User: A loop glutamate next to a phenylalanine marks this site on a MazF family transcriptional regulator from Pseudonocardiales.

Target: MRRGEVWRYRSVIEREGRSPLRLILSADSLIASSSVPTVYGAHFADTDPQSLVAVRVGEFGWANLVEIDRPLRSRLIERVGEATTVEMEQIDNALRATFEL

Starting antibody Fv: VH: DVQLQESGPSLVKPSQTLSLTCSVTGDVDSIIGVSWIRKFPGNRLEYMGYVSSGGSTYYNPSLKSRISITRDTSKNQYYLDLNSVTTEDTATYYCANYPISYWGQGTLVTVSA VL: DIVLTQSPATLSVTPGNSVSLSCRASQSIERHLHWYQQKSHESPRLLIKFADELVSGIPSRFSGSGSGTDFTLSINSVETEDFGMYFCQQSHSLPRTFGGGTKLEIK

Predicted complex (target, then binder):
């Protein structure tokens, strides 16, 4: 698991109409730490949220940087792809905007 | 595992609409979307477009407004419509899951007067 | 659109020998390059994803390498079941595009 990968997440409580996908946001060094059972992930929207902090990642939909959660590593069941460097630059910019960094 | 199978007419007249169905069986809950790809005579492959299980679409600009890809998740079926076909649309049409890994068997569609 | 150029167009090989197939992208696609095999009258079969990741169930004689614009599919000790068409496909940019294919045939 590395930053920028797209994973399918099996949530404990299913929400109807929500994408099961997460874009991994945690730094690779934090991901490598075995003492942390979670990582940071962004949710995907199936339709363009028309937001400054939403980024299209291929066919997976729009990674929505106002919808960040901490999925359990054990519930990230399958890597389905990864973002490109250009897409991750856009993600980084959206994160900076979201958090005013 | 997931299985995909294309169905529809094998012969379509020029200017008509080509309509195909992709039926998905097996581990249907693992599908996040379906892509349509066609193979022309001479082995050239073209990515036509995609629809997610949530209804989001992408269409290859080369097909412009001629293409429509839809789905009915209650039936686990995905649909391709290609309008105003010509003999140049003669190809074997495939549906595939996304990310593209499992492909249907393909269906040859001939466009001929 | 990103153009993928495969070479050679046809590759004749005696079973037991090793071969390498080339795929070149018109611009950098990083590692977002995938390899498919298609035998006569069959659907394409994914062999390698993300340049070098062997798909589960694919024989270990298949391997991939490369990044950026230049990619290679290698087959060590070709077996008779390996003859057919090989396509590369990029997932870096929309629309997704395929290479023109390399036909692997018996010498």

How do they meet?

Expert: That glutamate, target Glu59, forms a salt bridge with VL Arg96 and hydrogen bonds with VH tyrosines. VH also covers the target's hydrophobic Leu21, Phe60 and Val80, while VL lies along Arg79 to Thr85. Binder residues are marked VH or VL and numbered sequentially along each chain; unmarked residues are the target's. Every structure and outcome here is a prediction, not a laboratory result.

User: Is VH p.Ser56Gly a gain-of-affinity mutation?

Expert: Yes, predicted affinity improves, and this mutant becomes the running best. The serine rests against Asp46 and hydrogen bonds to its backbone, whereas glycine only grazes it. Lost contacts don't explain a gain; glycine may let CDR-H2 settle more comfortably.

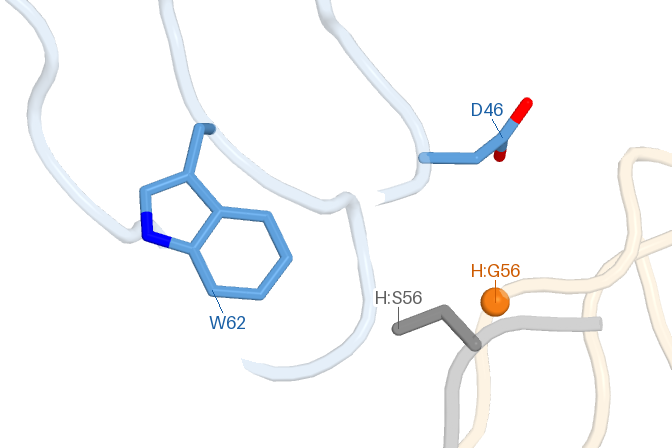
VH p.Ser56Gly near Asp46 and Trp62, with the old side chain gray, the new orange and target residues blue. Each close-up shows one of several predicted models, with close polar atoms joined by dashes; the discussion ignores those that don't recur across predictions.

User: Does VH p.Tyr58Trp/VL p.Phe50Lys bind more tightly than the running best?

Expert: No, predicted binding is far weaker, and the mutant cannot be placed reliably. VH Tyr58 only brushes Arg56, but VL Phe50 lies against Arg79, Gly81 and Glu82. Replacing that ring with a positive charge near Arg79 may be costly, though neither mutation is isolated.

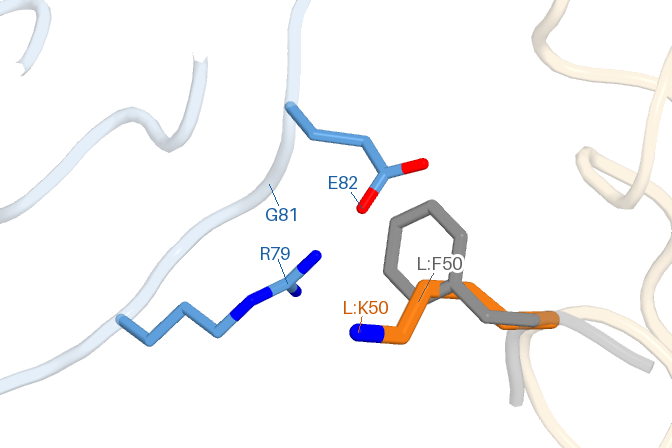
VL p.Phe50Lys near Arg79, Gly81 and Glu82.

User: Does VH p.Asp29Glu/VL p.His92Tyr disrupt association?

Expert: No, association is predicted to improve, and both carry forward. Either acid at VH 29 scarcely reaches Arg8, and either ring at VL 92, in CDR-L3, rests on Thr84. Tyrosine may fit better, but these contacts don't reveal which mutation helps.

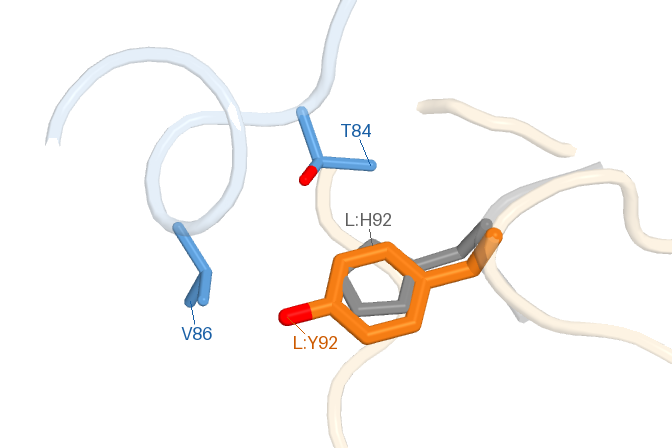
VL p.His92Tyr near Thr84 and Val86.

User: With VH p.Val28Thr/p.Ile100Val, is the complex more or less stable?

Expert: About equally stable in the prediction, so neither is kept. These CDR-H1 and CDR-H3 positions make no lasting target contact before or after.

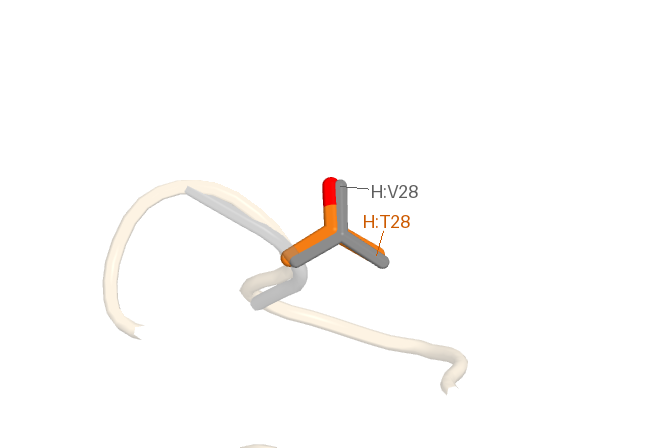
VH p.Val28Thr, with no target residue near enough to draw.

User: With VH p.Ile100Val alone, does the binder hold on more firmly?

Expert: No, the modelled hold is about the same, and isoleucine stays. Neither side chain engages the target steadily. As in the previous mutant, VL Leu94 leaves Gly58 without evident cost.

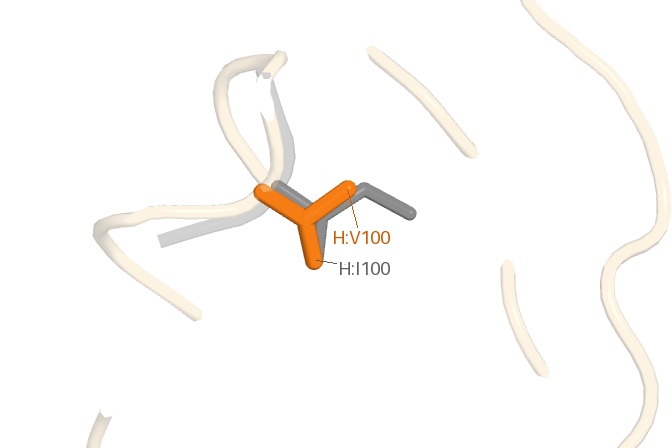
VH p.Ile100Val, with no target residue within drawing distance.

User: Is VL p.His32Tyr a stronger binder?

Expert: No, it is predicted to be far weaker. This CDR-L1 histidine sits against Glu82 and Thr84. Tyrosine keeps both and adds hydrogen bonds to Glu82 and the Ala83 backbone, while VL Glu30 loses Thr84. The larger ring may crowd a snug spot, outweighing its new bonds.

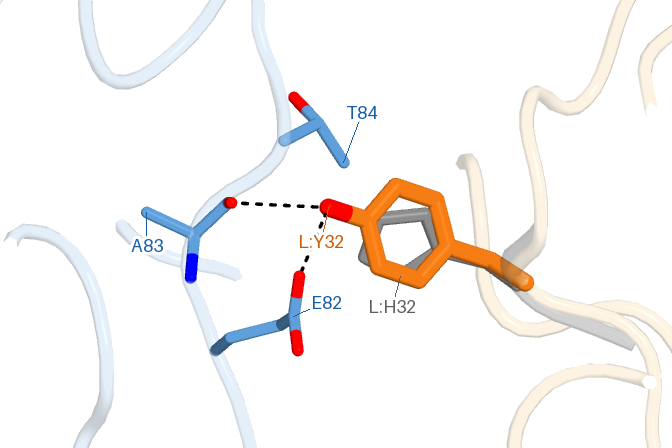
VL p.His32Tyr near Glu82, Ala83 and Thr84.

User: Does VH p.Gly54Lys/p.Tyr58Val gain affinity?

Expert: No, computed affinity is essentially unchanged, so the running best stands. Both CDR-H2 positions start with marginal contacts; lysine now meets Gly17 and Asp46, and valine meets Glu59. Losing hydrogen bonds from VH Tyr50 to Arg56 and VH Tyr98 to the Glu59 backbone may offset that.

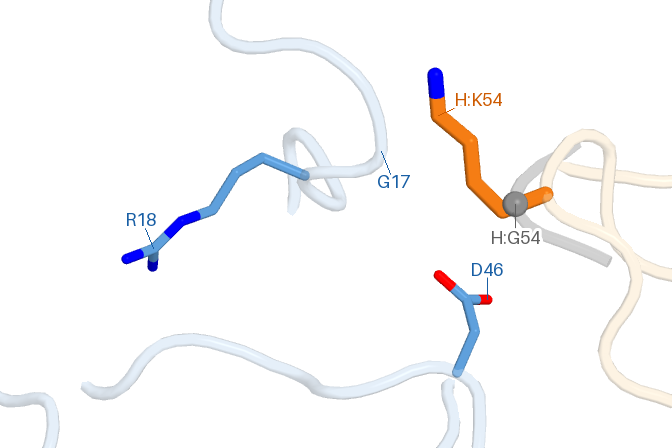
VH p.Gly54Lys near Gly17, Arg18 and Asp46.

User: Does VH p.Ser52Lys/VL p.His32Arg bind more tightly?

Expert: No, modelled binding is far weaker. Lysine turns serine's hydrogen bond with Asp46 into a salt bridge, and arginine keeps histidine's partners while bonding to the Glu82 backbone. However, VH Ile32 loses Phe60 and VH Tyr50 loses its Arg56 bond. The long side chains may displace their neighbours despite complementary charges.

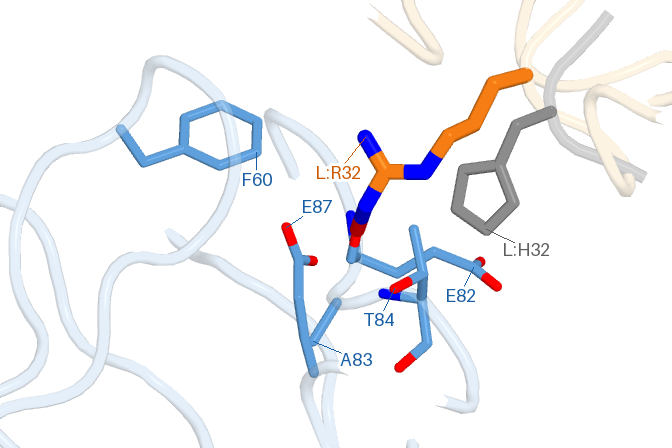
VL p.His32Arg near Glu82, Ala83 and Thr84.

User: Does VH p.Pro99Arg/VL p.Phe50Tyr disrupt association?

Expert: Yes, predicted association weakens. Arginine touches Val80 as proline does, and tyrosine retains the contacts with Gly81 and Glu82, adding a backbone bond to the latter. Yet VH Ile32 leaves Phe60, and the hold on Glu59 thins. CDR-H3 may need proline's rigidity, though either mutation could be responsible.

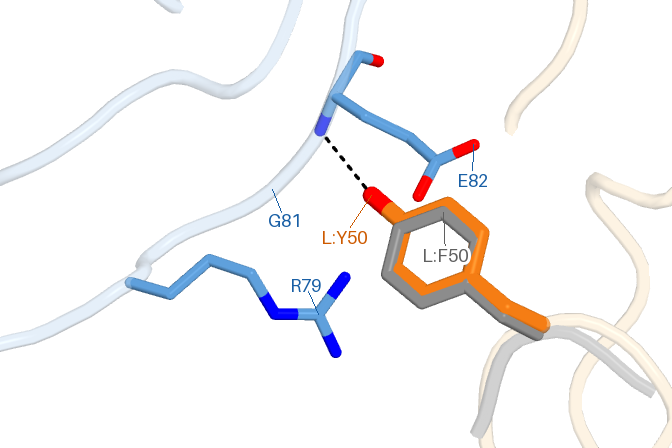
VL p.Phe50Tyr near Arg79, Gly81 and Glu82.

User: Does VH p.Val34Ile/p.Tyr98Met make the complex more or less stable?

Expert: More stable, as modelled, making this the running best. In CDR-H3, methionine stays against Glu59 but gives up tyrosine's backbone bond there and its Phe60 contact. VH Pro99 now meets both residues, perhaps because the flexible methionine makes room. VH 34 has no steady target contact either way, but could help from within the domain.

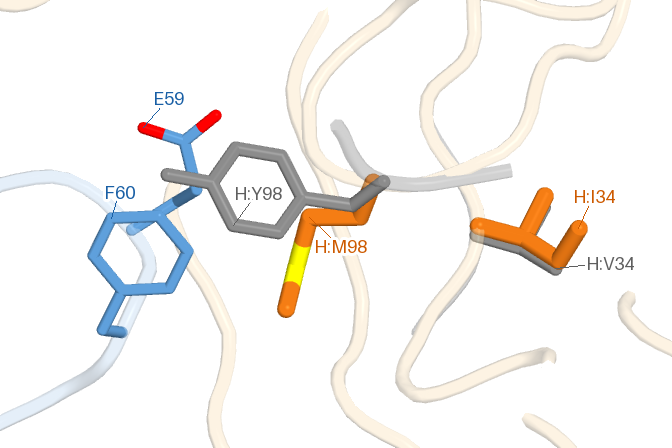
VH p.Val34Ile/p.Tyr98Met with Glu59 and Phe60.

User: Given VH p.Gly56Ser/p.Pro99Leu, does the binder grip more firmly?

Expert: No, the predicted grip is far looser. Leucine contacts Val80 instead of proline's partners, Glu59 and Phe60. Serine, like glycine, only skims Asp46, and VH Ser52 loses its bond there. Both may contribute, since this undoes an earlier gain and again removes the proline.

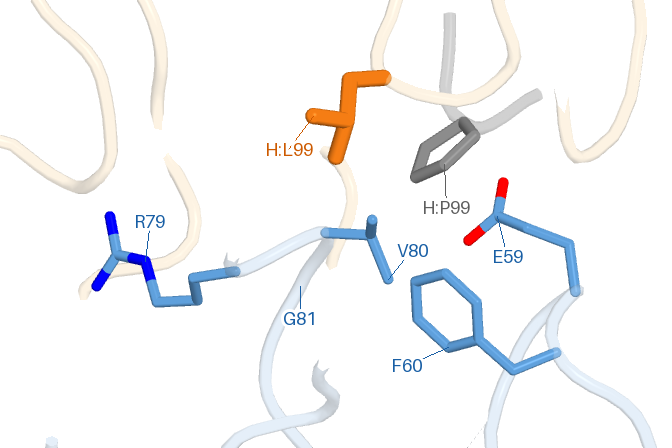
VH p.Pro99Leu near Glu59, Phe60 and Val80.

User: Is VH p.Gly56Pro/VL p.Phe50Leu a stronger binder?

Expert: No, it is expected to be weaker. Proline reaches Thr47 and Trp62, but the bond from VH Ser52 to Asp46 disappears. Leucine keeps Gly81 and trades Glu82 for Arg79. A stiffer CDR-H2 or the missing flat ring may outweigh a new salt bridge from VL Lys49 to Glu78.

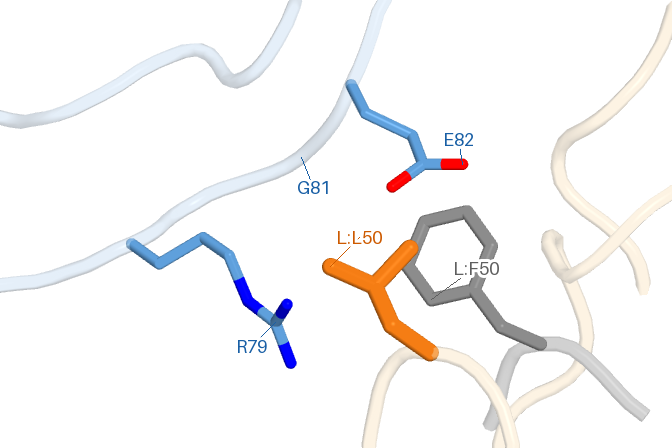
VL p.Phe50Leu near Arg79, Gly81 and Glu82.

User: Does VH p.Ile32Glu/p.Tyr50Glu raise affinity?

Expert: No, predicted affinity falls sharply, with no dependable binding arrangement. The isoleucine covers Leu21, Phe60 and Val80, while the tyrosine bonds to Arg56 and leans on Glu59. Glutamates would plausibly bury charge in a greasy patch and repel Glu59.

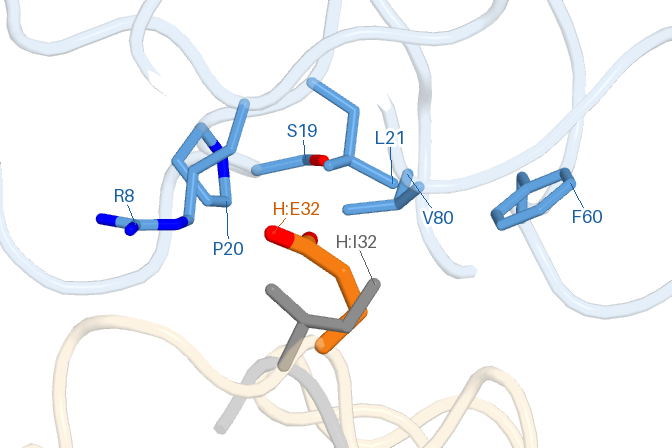
VH p.Ile32Glu, overlaid on the earlier design's pose, near Leu21, Phe60 and Val80.

User: Does VH p.Gly54Ser/VL p.Leu94Tyr bind more tightly than the running best?

Expert: No, computed binding is far weaker. Serine hydrogen bonds to Asp46, which glycine hardly reaches, and tyrosine keeps leucine's Gly58 contact while adding bonds to Glu59. These added contacts don't explain the loss.

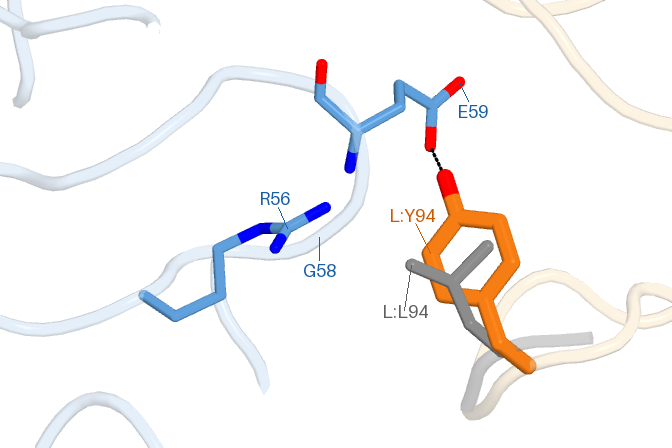
VL p.Leu94Tyr near Arg56, Gly58 and Glu59.

User: Does VH p.Tyr58Ser disrupt association?

Expert: No, predicted association is about the same, and tyrosine stays. Both residues merely brush Arg56, suggesting that the ring contributes little.

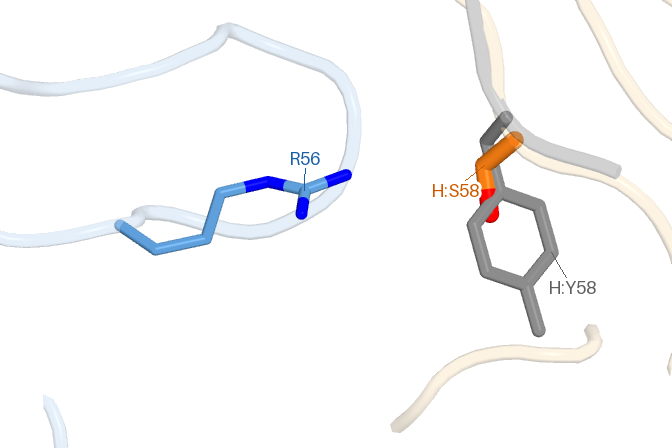
VH p.Tyr58Ser near Arg56.

User: With VH p.Tyr50His/VL p.Leu94Met, is the complex more or less stable?

Expert: About equally stable by prediction, so neither carries forward. Histidine stays against Glu59 without tyrosine's Arg56 bond, and methionine contacts Glu59 rather than Gly58. That bond may be dispensable, or the mutations may compensate for each other.

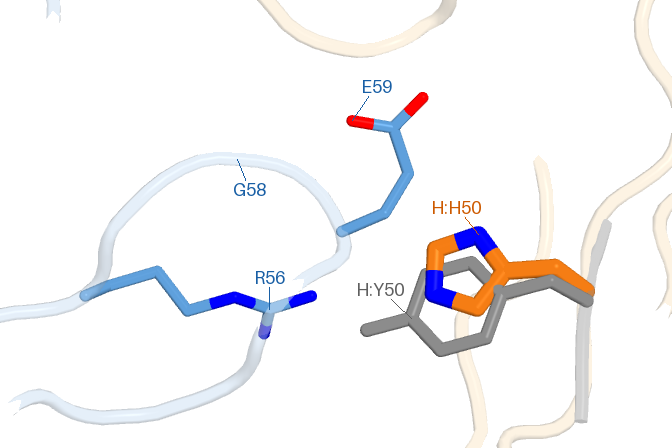
VH p.Tyr50His near Arg56, Gly58 and Glu59.

User: Is VH p.Gly54Tyr/p.Gly56Gln a stronger binder?

Expert: No, it is modelled as weaker. Where the glycines just graze Asp46, tyrosine spreads over Gly17 to Pro20 and Asp46, while glutamine makes only glancing contacts. VH Ser52 loses its Asp46 bond and VL Leu94 leaves Gly58, suggesting that the bulk shifts the fit.

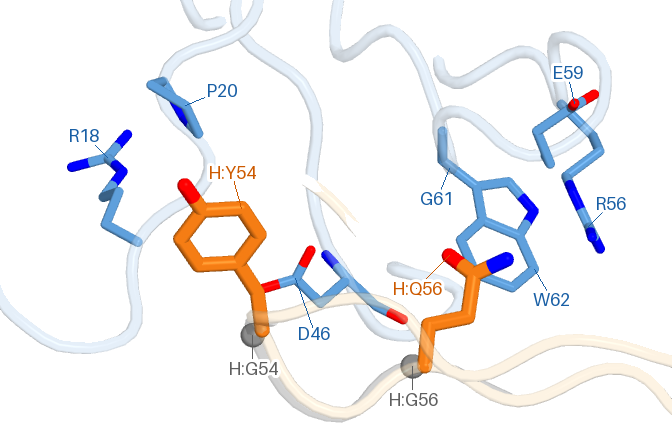
VH p.Gly54Tyr/p.Gly56Gln near Arg18, Pro20, Asp46 and Trp62.

User: Which design comes out best overall?

Expert: The one carrying VH p.Asp29Glu/p.Val34Ile/p.Ser56Gly/p.Tyr98Met and VL p.His92Tyr. It is predicted to bind far better than the start, with a confidently modelled interface.

Its sequence: VH: DVQLQESGPSLVKPSQTLSLTCSVTGDVESIIGISWIRKFPGNRLEYMGYVSSGGGTYYNPSLKSRISITRDTSKNQYYLDLNSVTTEDTATYYCANMPISYWGQGTLVTVSA VL: DIVLTQSPATLSVTPGNSVSLSCRASQSIERHLHWYQQKSHESPRLLIKFADELVSGIPSRFSGSGSGTDFTLSINSVETEDFGMYFCQQSYSLPRTFGGGTKLEIK

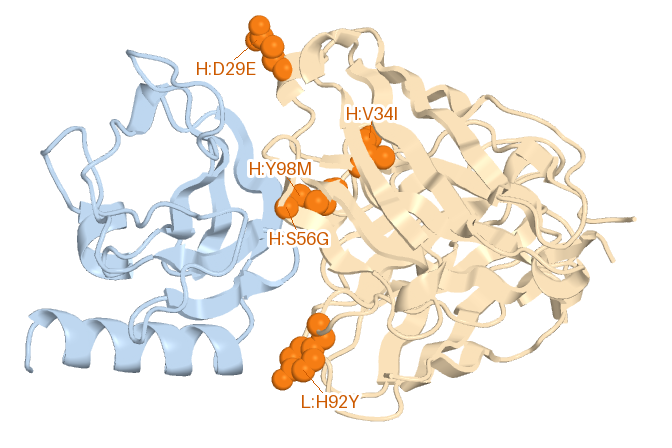
The final complex, with the target pale blue, the binder pale orange and side chains that differ from the start as orange spheres.

User: What does this target want from a binder?

Expert: The predictions favor surrounding Glu59 with a positive partner, VL Arg96, and close packing from VH Tyr50, Met98 and Pro99. Hydrophobic VH Ile32 suits Leu21, Phe60 and Val80. Near Asp46, they favor a small hydrogen-bonding residue at VH 52 and glycine at VH 56. Along Gly81 to Thr84, they favor the rings of VL Phe50, His32 and Tyr92, flanked by VL Glu53 pairing with Arg79 and VL Glu30 bonding to Thr85.

They argue against enlarging VL His32 and, from paired mutations only, against acids at VH 32 and 50 or replacing VH Pro99 or VL Phe50. Extra hydrogen bonds alone are a poor guide here, since several mutants gain them and still lose predicted affinity.